# Designing a minibinder against the tail terminator

The target is the tail terminator: MSRLKDVELDVARLLEAAGLGTLADGLPTLYAGPYPPGAPDAFIACRFSGGEKPEKYLANAGTALHRCTVTVLVRAARGPDGYSEGSARARAAWEVLYDAHPPGYVRVDVEDGGPTHLGEDEAGRPRWSINVSIAYSSRS

The starting minibinder is: SEEVEREVRKFRRDMRDAILVALLDFANILREGGENAEELLRQRGRLAAEFMMRIVERFLRALASR

A model of the two together, with the target as the first chain:
Amino acid sequence: MSRLKDVELDVARLLEAAGLGTLADGLPTLYAGPYPPGAPDAFIACRFSGGEKPEKYLANAGTALHRCTVTVLVRAARGPDGYSEGSARARAAWEVLYDAHPPGYVRVDVEDGGPTHLGEDEAGRPRWSINVSIAYSSRS
Amino acid sequence: SEEVEREVRKFRRDMRDAILVALLDFANILREGGENAEELLRQRGRLAAEFMMRIVERFLRALASR
């Protein structure tokens, strides 16, 4: 069994359960990891954005404490309606993650007081990010 | 100072994580029971304390290094 949790997928599933998109089907609006060029203008993607070396806690029992960050990217369609809808979706995602207590995790915390607006991409589509601080334990 | 405040926040987070890991381990031992549960809890308690002490030592070193 792998020591590493699929934190990208686990975070994406929290958002899917809250109705903020879908991972399945032909044109998903939620992504765990990379998203293809054909992704819709409006989507949420969850990306592992860094982690600390695990700390061994019970070395003879094979337990380690893992700490990492997942960045949640919210993109919306260009224009004022897209911005308004995207801003609302980003705030909703932040609130879901703020209250999240998924089983098997020691800690899931948002790092900031709300989504961070990142400006627009090359196509004029607005984007927001939410940095999620995560801790979980593993056993060998 | 900002550096001290940052170190205090990191210490609080690290210690909270360590406490929660330990409490989950203790709860598992109690749930499984067995004749050796008390002795196992003492052993795991000592290991948890050692882990927490490493967090304290890192914090103190970080403060001493300015």

Every structure and change in binding described here is a computed prediction, not a measurement.

1. The first variant, F51R, ranks lower than the starting design. It replaces an aromatic ring on the binder's second helix with a flexible, positively charged side chain. The model cannot place either version on the target with confidence, so there are no reliable contacts to explain the drop. The starting design remains the incumbent.

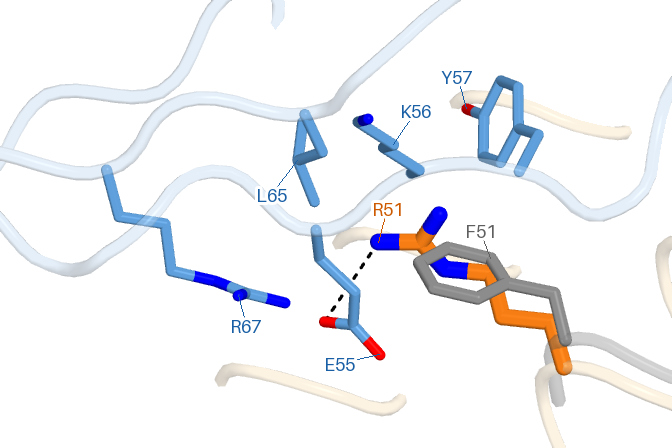
F51R near target Glu55, Lys56, Tyr57 and Leu65, with the old side chain in gray, the new one in orange and target residues in blue. These views use one predicted model apiece and draw its polar contacts as dashes; a bond that most other predictions lack is treated as absent in the text.

2. Combining D17E, R44Y and F51Y gives a variant that is inferior by the score. An acidic side chain on the binder's first helix grows by one carbon, and tyrosines replace an arginine and a phenylalanine on the second. Its position on the target is still uncertain, and no single change can be blamed. All three are dropped.

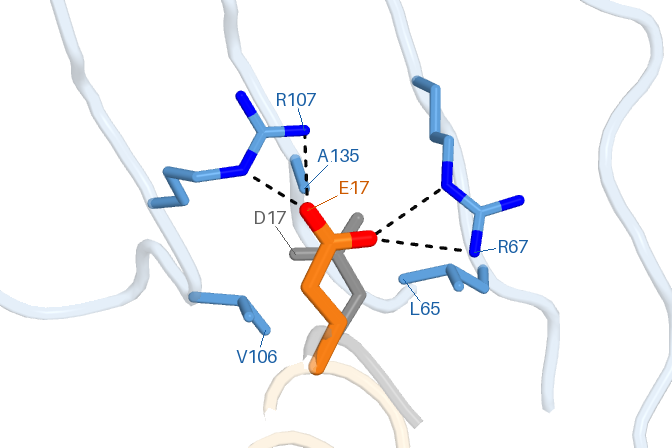
D17E with target Leu65, Arg67, Val106, Arg107 and Ala135.

3. With L20Q, the design is far more likely to bind, by the model. The binder now takes up a well-defined position, with Gln20, on its first helix, resting against target Val106. Glutamine offers a short hydrocarbon stretch for packing and a polar tip that is comfortable in water, which may suit a partly exposed spot. Leucine could also pack against valine, though, so this contact alone does not explain so large a gain. The variant becomes the incumbent.

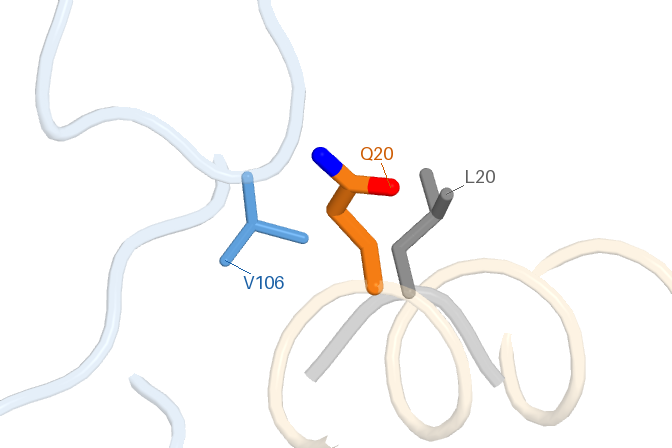
L20Q beside target Val106.

4. E50R and F51Y, neighbours on the second helix, together rank lower than the incumbent. Binder Glu50 only grazes target Leu58, and Arg50 finds no lasting partner. Binder Phe51 lies against target Glu55, Lys56, Tyr57 and Leu65, whereas Tyr51 adds a hydrogen bond to Glu55 but gives up Lys56 and Leu65. Binder Arg44 also loses its hydrogen bonds to target Thr63 and the Ala61 backbone. These losses may outweigh some new packing nearby, and neither change is kept.

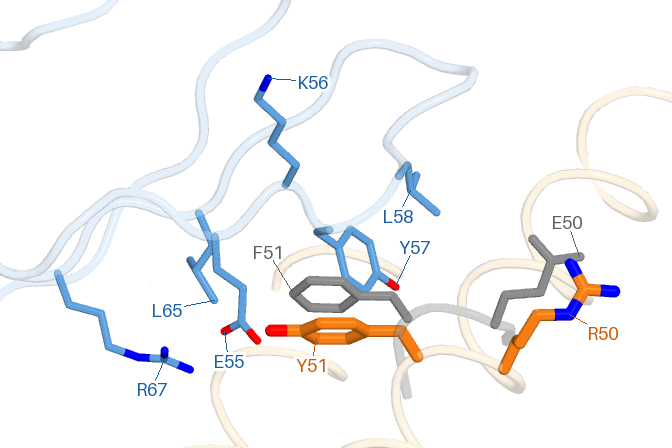
F51Y and E50R with target Glu55, Lys56, Tyr57, Leu58 and Leu65.

5. The model finds a variant carrying R44Q, A48W and E50I less likely to bind. Binder Arg44 leans on target Tyr57 and hydrogen-bonds to Thr63 and the Ala61 backbone, while the shorter Gln44 merely brushes target Leu58. Binder Trp48 does no more than that despite its bulk, and Ile50 holds on to nothing. Contacts shift elsewhere, including a new hydrogen bond from binder Asp25 to target Tyr57. Losing the arginine is a plausible cost, though not isolated here, and the incumbent stays.

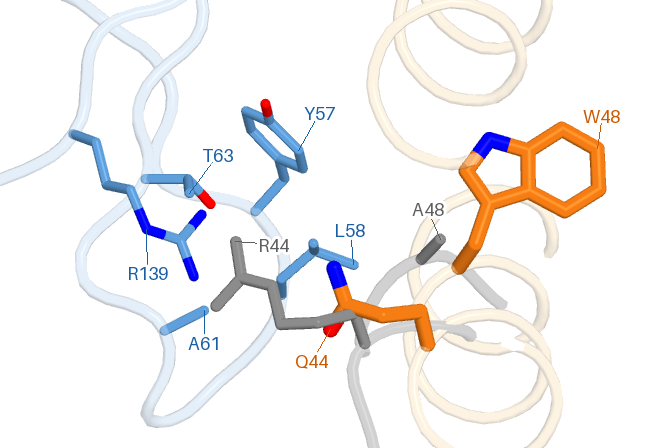
R44Q and A48W with target Tyr57, Leu58, Ala61, Thr63 and Arg139.

6. The pair L24M and N28D is superior by the score. On the binder's first helix, Leu24 only skims target Tyr105 and Val106, but Met24 settles against both and reaches Gly104 too. Methionine's longer, unbranched side chain probably follows this junction of loop and strand more closely. Binder position 28 has no persistent target contact before or after. The contacts point to methionine, but its effect is not tested separately, and both changes carry forward.

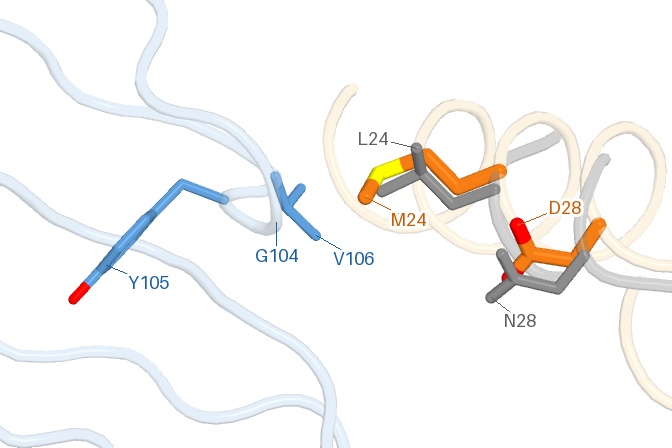
L24M and N28D with target Gly104, Tyr105 and Val106.

7. On its own, D17E ranks far lower than the incumbent. Binder Asp17, on the first helix, forms salt bridges with target Arg67 and Arg107 while fitting against Val106 and Arg107. With glutamate, the model no longer finds a dependable arrangement for the complex. Because the charge is unchanged, geometry is the likely problem: an extra carbon may carry the carboxylate past the spot where both arginines can meet it. Asp17 stays.

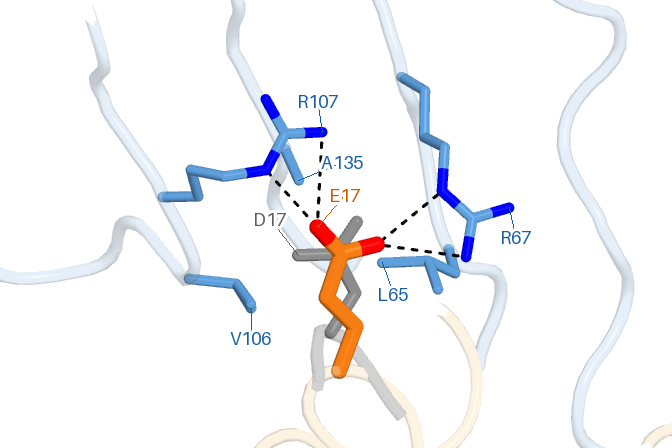
D17E among target Leu65, Arg67, Val106, Arg107 and Ala135.

8. V21L, E39R and Q43E together make binding more likely, by the model. On the first helix, binder Val21 touches target Val106 and Ser137. Leu21 keeps Ser137 and trades Val106 for Tyr57 and Leu65, whose largely nonpolar side chains should suit its longer reach. Binder positions 39 and 43, on the second helix, make no lasting contact with the target in either form. Leucine is the most visible explanation, although the altered charges could contribute. All three join the incumbent.

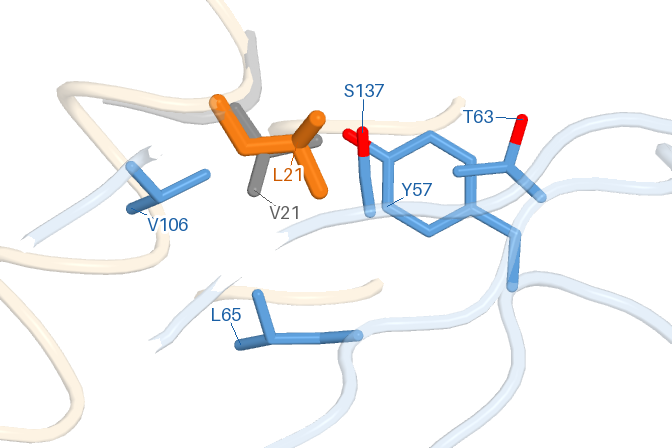
V21L with target Tyr57, Thr63, Leu65, Val106 and Ser137.

9. By the score, R54Y is inferior. Binder Arg54 reaches from the second helix to hydrogen-bond with the backbone of target Lys56, while Tyr54 makes only glancing contact with target Glu55. Binder Phe51 also loses its contact with that lysine. The stiff ring seems a poor substitute for a long, flexible hydrogen-bond donor beside this loop, even with some extra packing along the first helix. The arginine is retained.

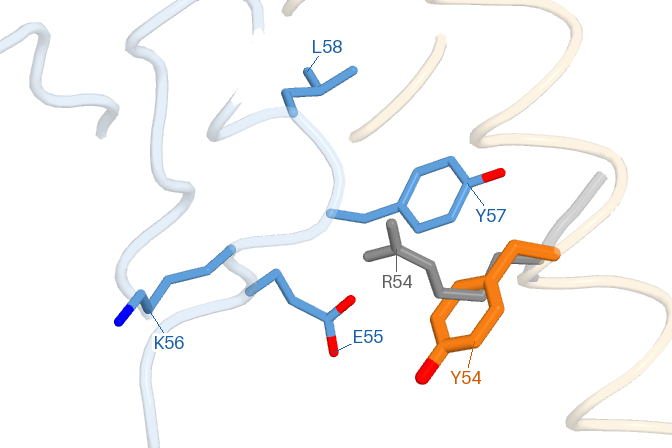
R54Y alongside target Glu55, Lys56, Tyr57 and Leu58.

10. A variant with R16E, L47V and R58N is far less likely to bind, by the model. Binder Arg16 loses its salt bridge to target Asp109, and binder Arg58 loses its bridge to target Glu55, with neither replacement finding a stable partner. Binder Val47 still meets target Tyr57, but touches Ala59 and Asn60 where leucine touched Ala61. Binder Arg44 also lets go of target Tyr57 and Thr63. The broken charge pairs probably matter, though the blame cannot be divided. None of these changes is kept.

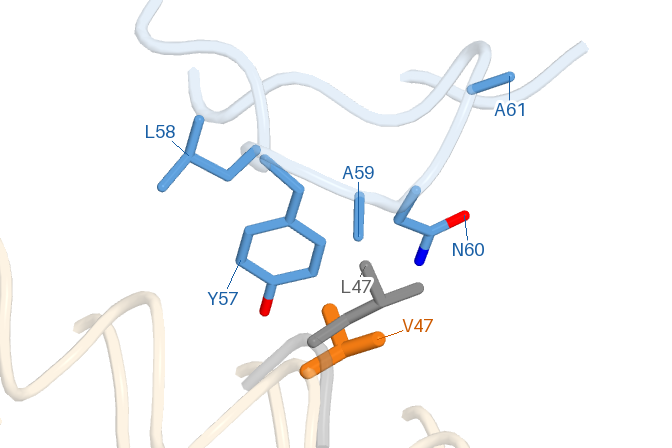
L47V with target Tyr57, Leu58, Ala59, Asn60 and Ala61.

11. M53L ranks about level with the incumbent. Neither methionine nor leucine at this position on the binder's second helix stays in contact with the target. Exchanging similarly sized hydrophobic side chains away from the interface would be expected to matter little. The incumbent keeps Met53.

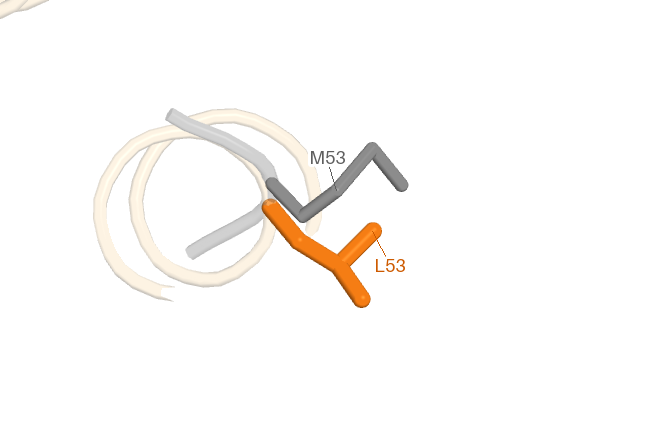
M53L, with no target residue close enough to be drawn.

12. L21I proves far inferior by the score. Binder Ile21 still touches target Leu65 and Ser137, but exchanges Tyr57 for Val106, much like the earlier valine. Nearby, binder Asp17 loses its packing against target Arg107, and binder Met24 loses target Tyr105. Isoleucine and valine both branch right next to the backbone, whereas leucine branches one carbon farther out. That shape may let leucine reach the tyrosine without unsettling its neighbours. Leu21 remains.

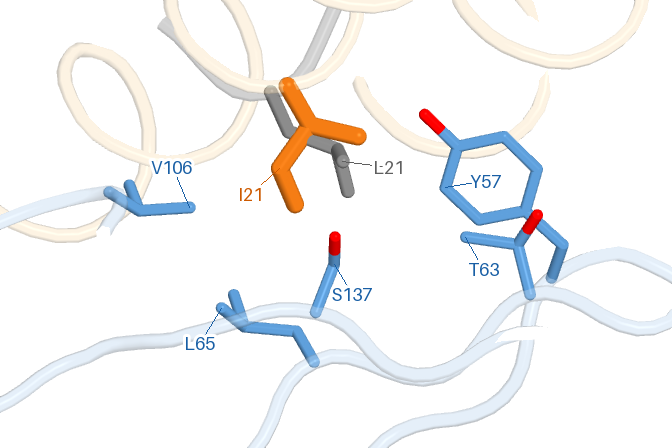
L21I with target Tyr57, Thr63, Leu65, Val106 and Ser137.

13. With D17V, the model rates binding as far less likely. Valine has no charge with which to replace the salt bridges from binder Asp17 to target Arg67 and Arg107, and the binder's placement becomes unreliable. Although target Val106 offers a hydrophobic neighbour, a nonpolar side chain apparently cannot make up for leaving those arginines without the aspartate. The change is discarded.

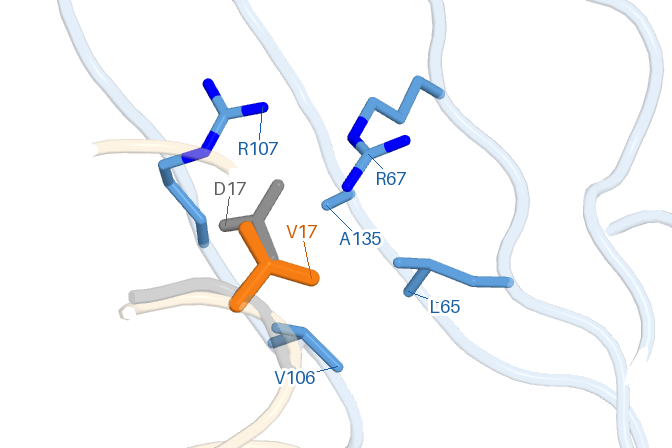
D17V laid onto the earlier design's pose, with target Leu65, Arg67, Val106, Arg107 and Ala135.

14. R13T leaves the score essentially unchanged. Binder Arg13, on the first helix, forms a salt bridge with target Glu52 and lies against Arg107, but this puts its positive charge close to both target Arg67 and Arg107. Thr13 hardly reaches the target, just brushing Arg107. The lost attraction and the relieved repulsion may roughly cancel, a reminder to judge a salt bridge together with its surroundings. The incumbent retains Arg13.

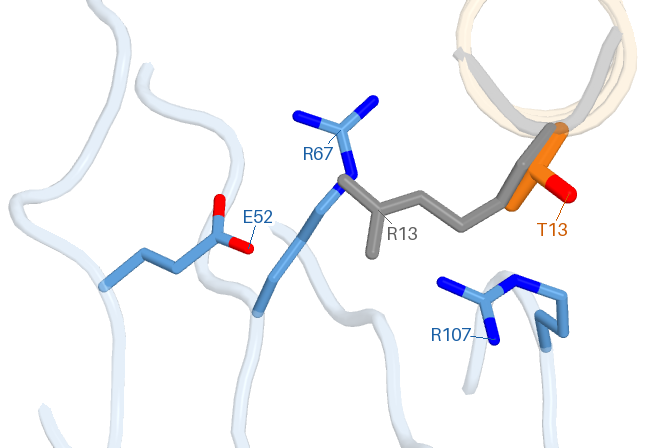
R13T with target Glu52, Arg67 and Arg107.

15. The charge reversal R44E ranks lower. Binder Arg44 sits near the like charge of target Arg139, and Glu44 turns that encounter into a salt bridge. However, it gives up the packing against target Tyr57 and the hydrogen bond to Thr63. Those contacts appear to be worth more than the new charge pair, a reading consistent with the earlier variant containing Gln44. Arg44 stays.

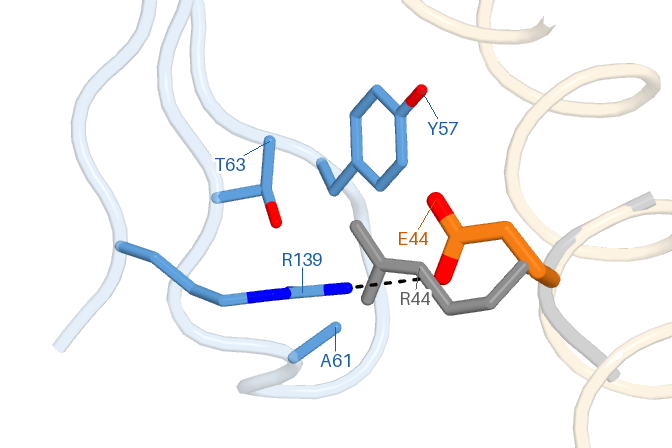
R44E with target Tyr57, Ala61, Thr63 and Arg139.

16. D17T is far inferior to the incumbent by the score. Threonine is small and can form hydrogen bonds, but it cannot reproduce the salt bridges from binder Asp17 to target Arg67 and Arg107, and the model again fails to settle on a placement. Taken with glutamate and valine, this suggests that the site needs both a negative charge and a short reach. Aspartate is kept.

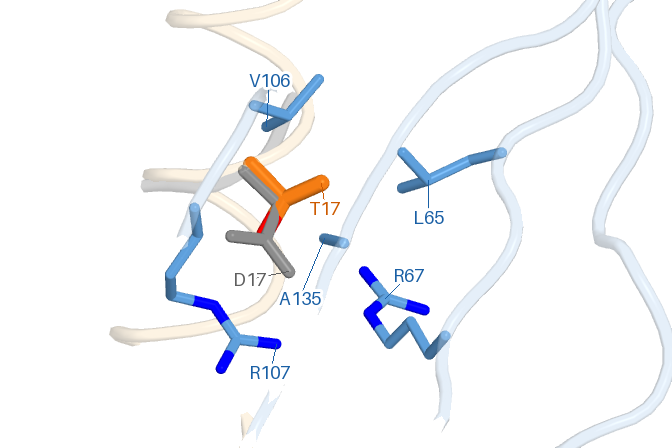
D17T laid onto the earlier design's pose, with target Leu65, Arg67, Val106, Arg107 and Ala135.

The best design overall is variant 8, which carries L20Q, V21L, L24M, N28D, E39R and Q43E. It ranks far higher than the starting design, and its interface is predicted with confidence.

Its sequence is: SEEVEREVRKFRRDMRDAIQLALMDFADILREGGENAERLLRERGRLAAEFMMRIVERFLRALASR

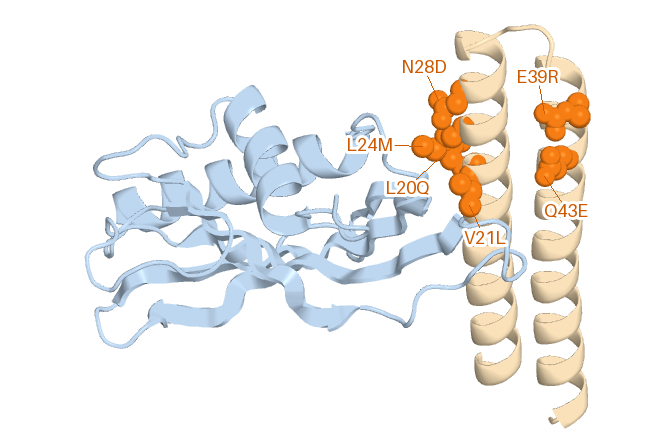
The whole final complex, with the target in pale blue, the binder in pale orange and the side chains that differ from the start as orange spheres.

On the binder's first helix, the predictions favor aspartate at position 17, paired with target Arg67 and Arg107. They also favor glutamine over leucine at 20, beside target Val106, and leucine at 21, reaching target Tyr57 and Leu65. Methionine at 24 appears to suit the target stretch from Gly104 to Val106, though its support comes from a paired change. Around these, binder Asp14, Arg16 and Asp25 form modelled salt bridges with target Arg67, Asp109 and Arg139, respectively, none of them tested alone.

On the second helix, the predictions favor arginines at 44 and 54, long hydrogen-bond donors that reach target Thr63 and the Lys56 backbone. Binder Leu47 and Phe51 supply hydrophobic packing around target Tyr57, and binder Arg58 pairs with target Glu55, although their individual contributions are less certain. Binder positions 13 and 53 each tolerate the one substitution tried.

By the model, the changes to avoid are lengthening or neutralizing binder Asp17, putting isoleucine at 21, and trading away the hydrogen bonds at 44 or 54 for a new salt bridge or an aromatic ring. At positions 17 and 21 especially, predicted binding depends on the side chain's exact length and branching as well as its chemical class.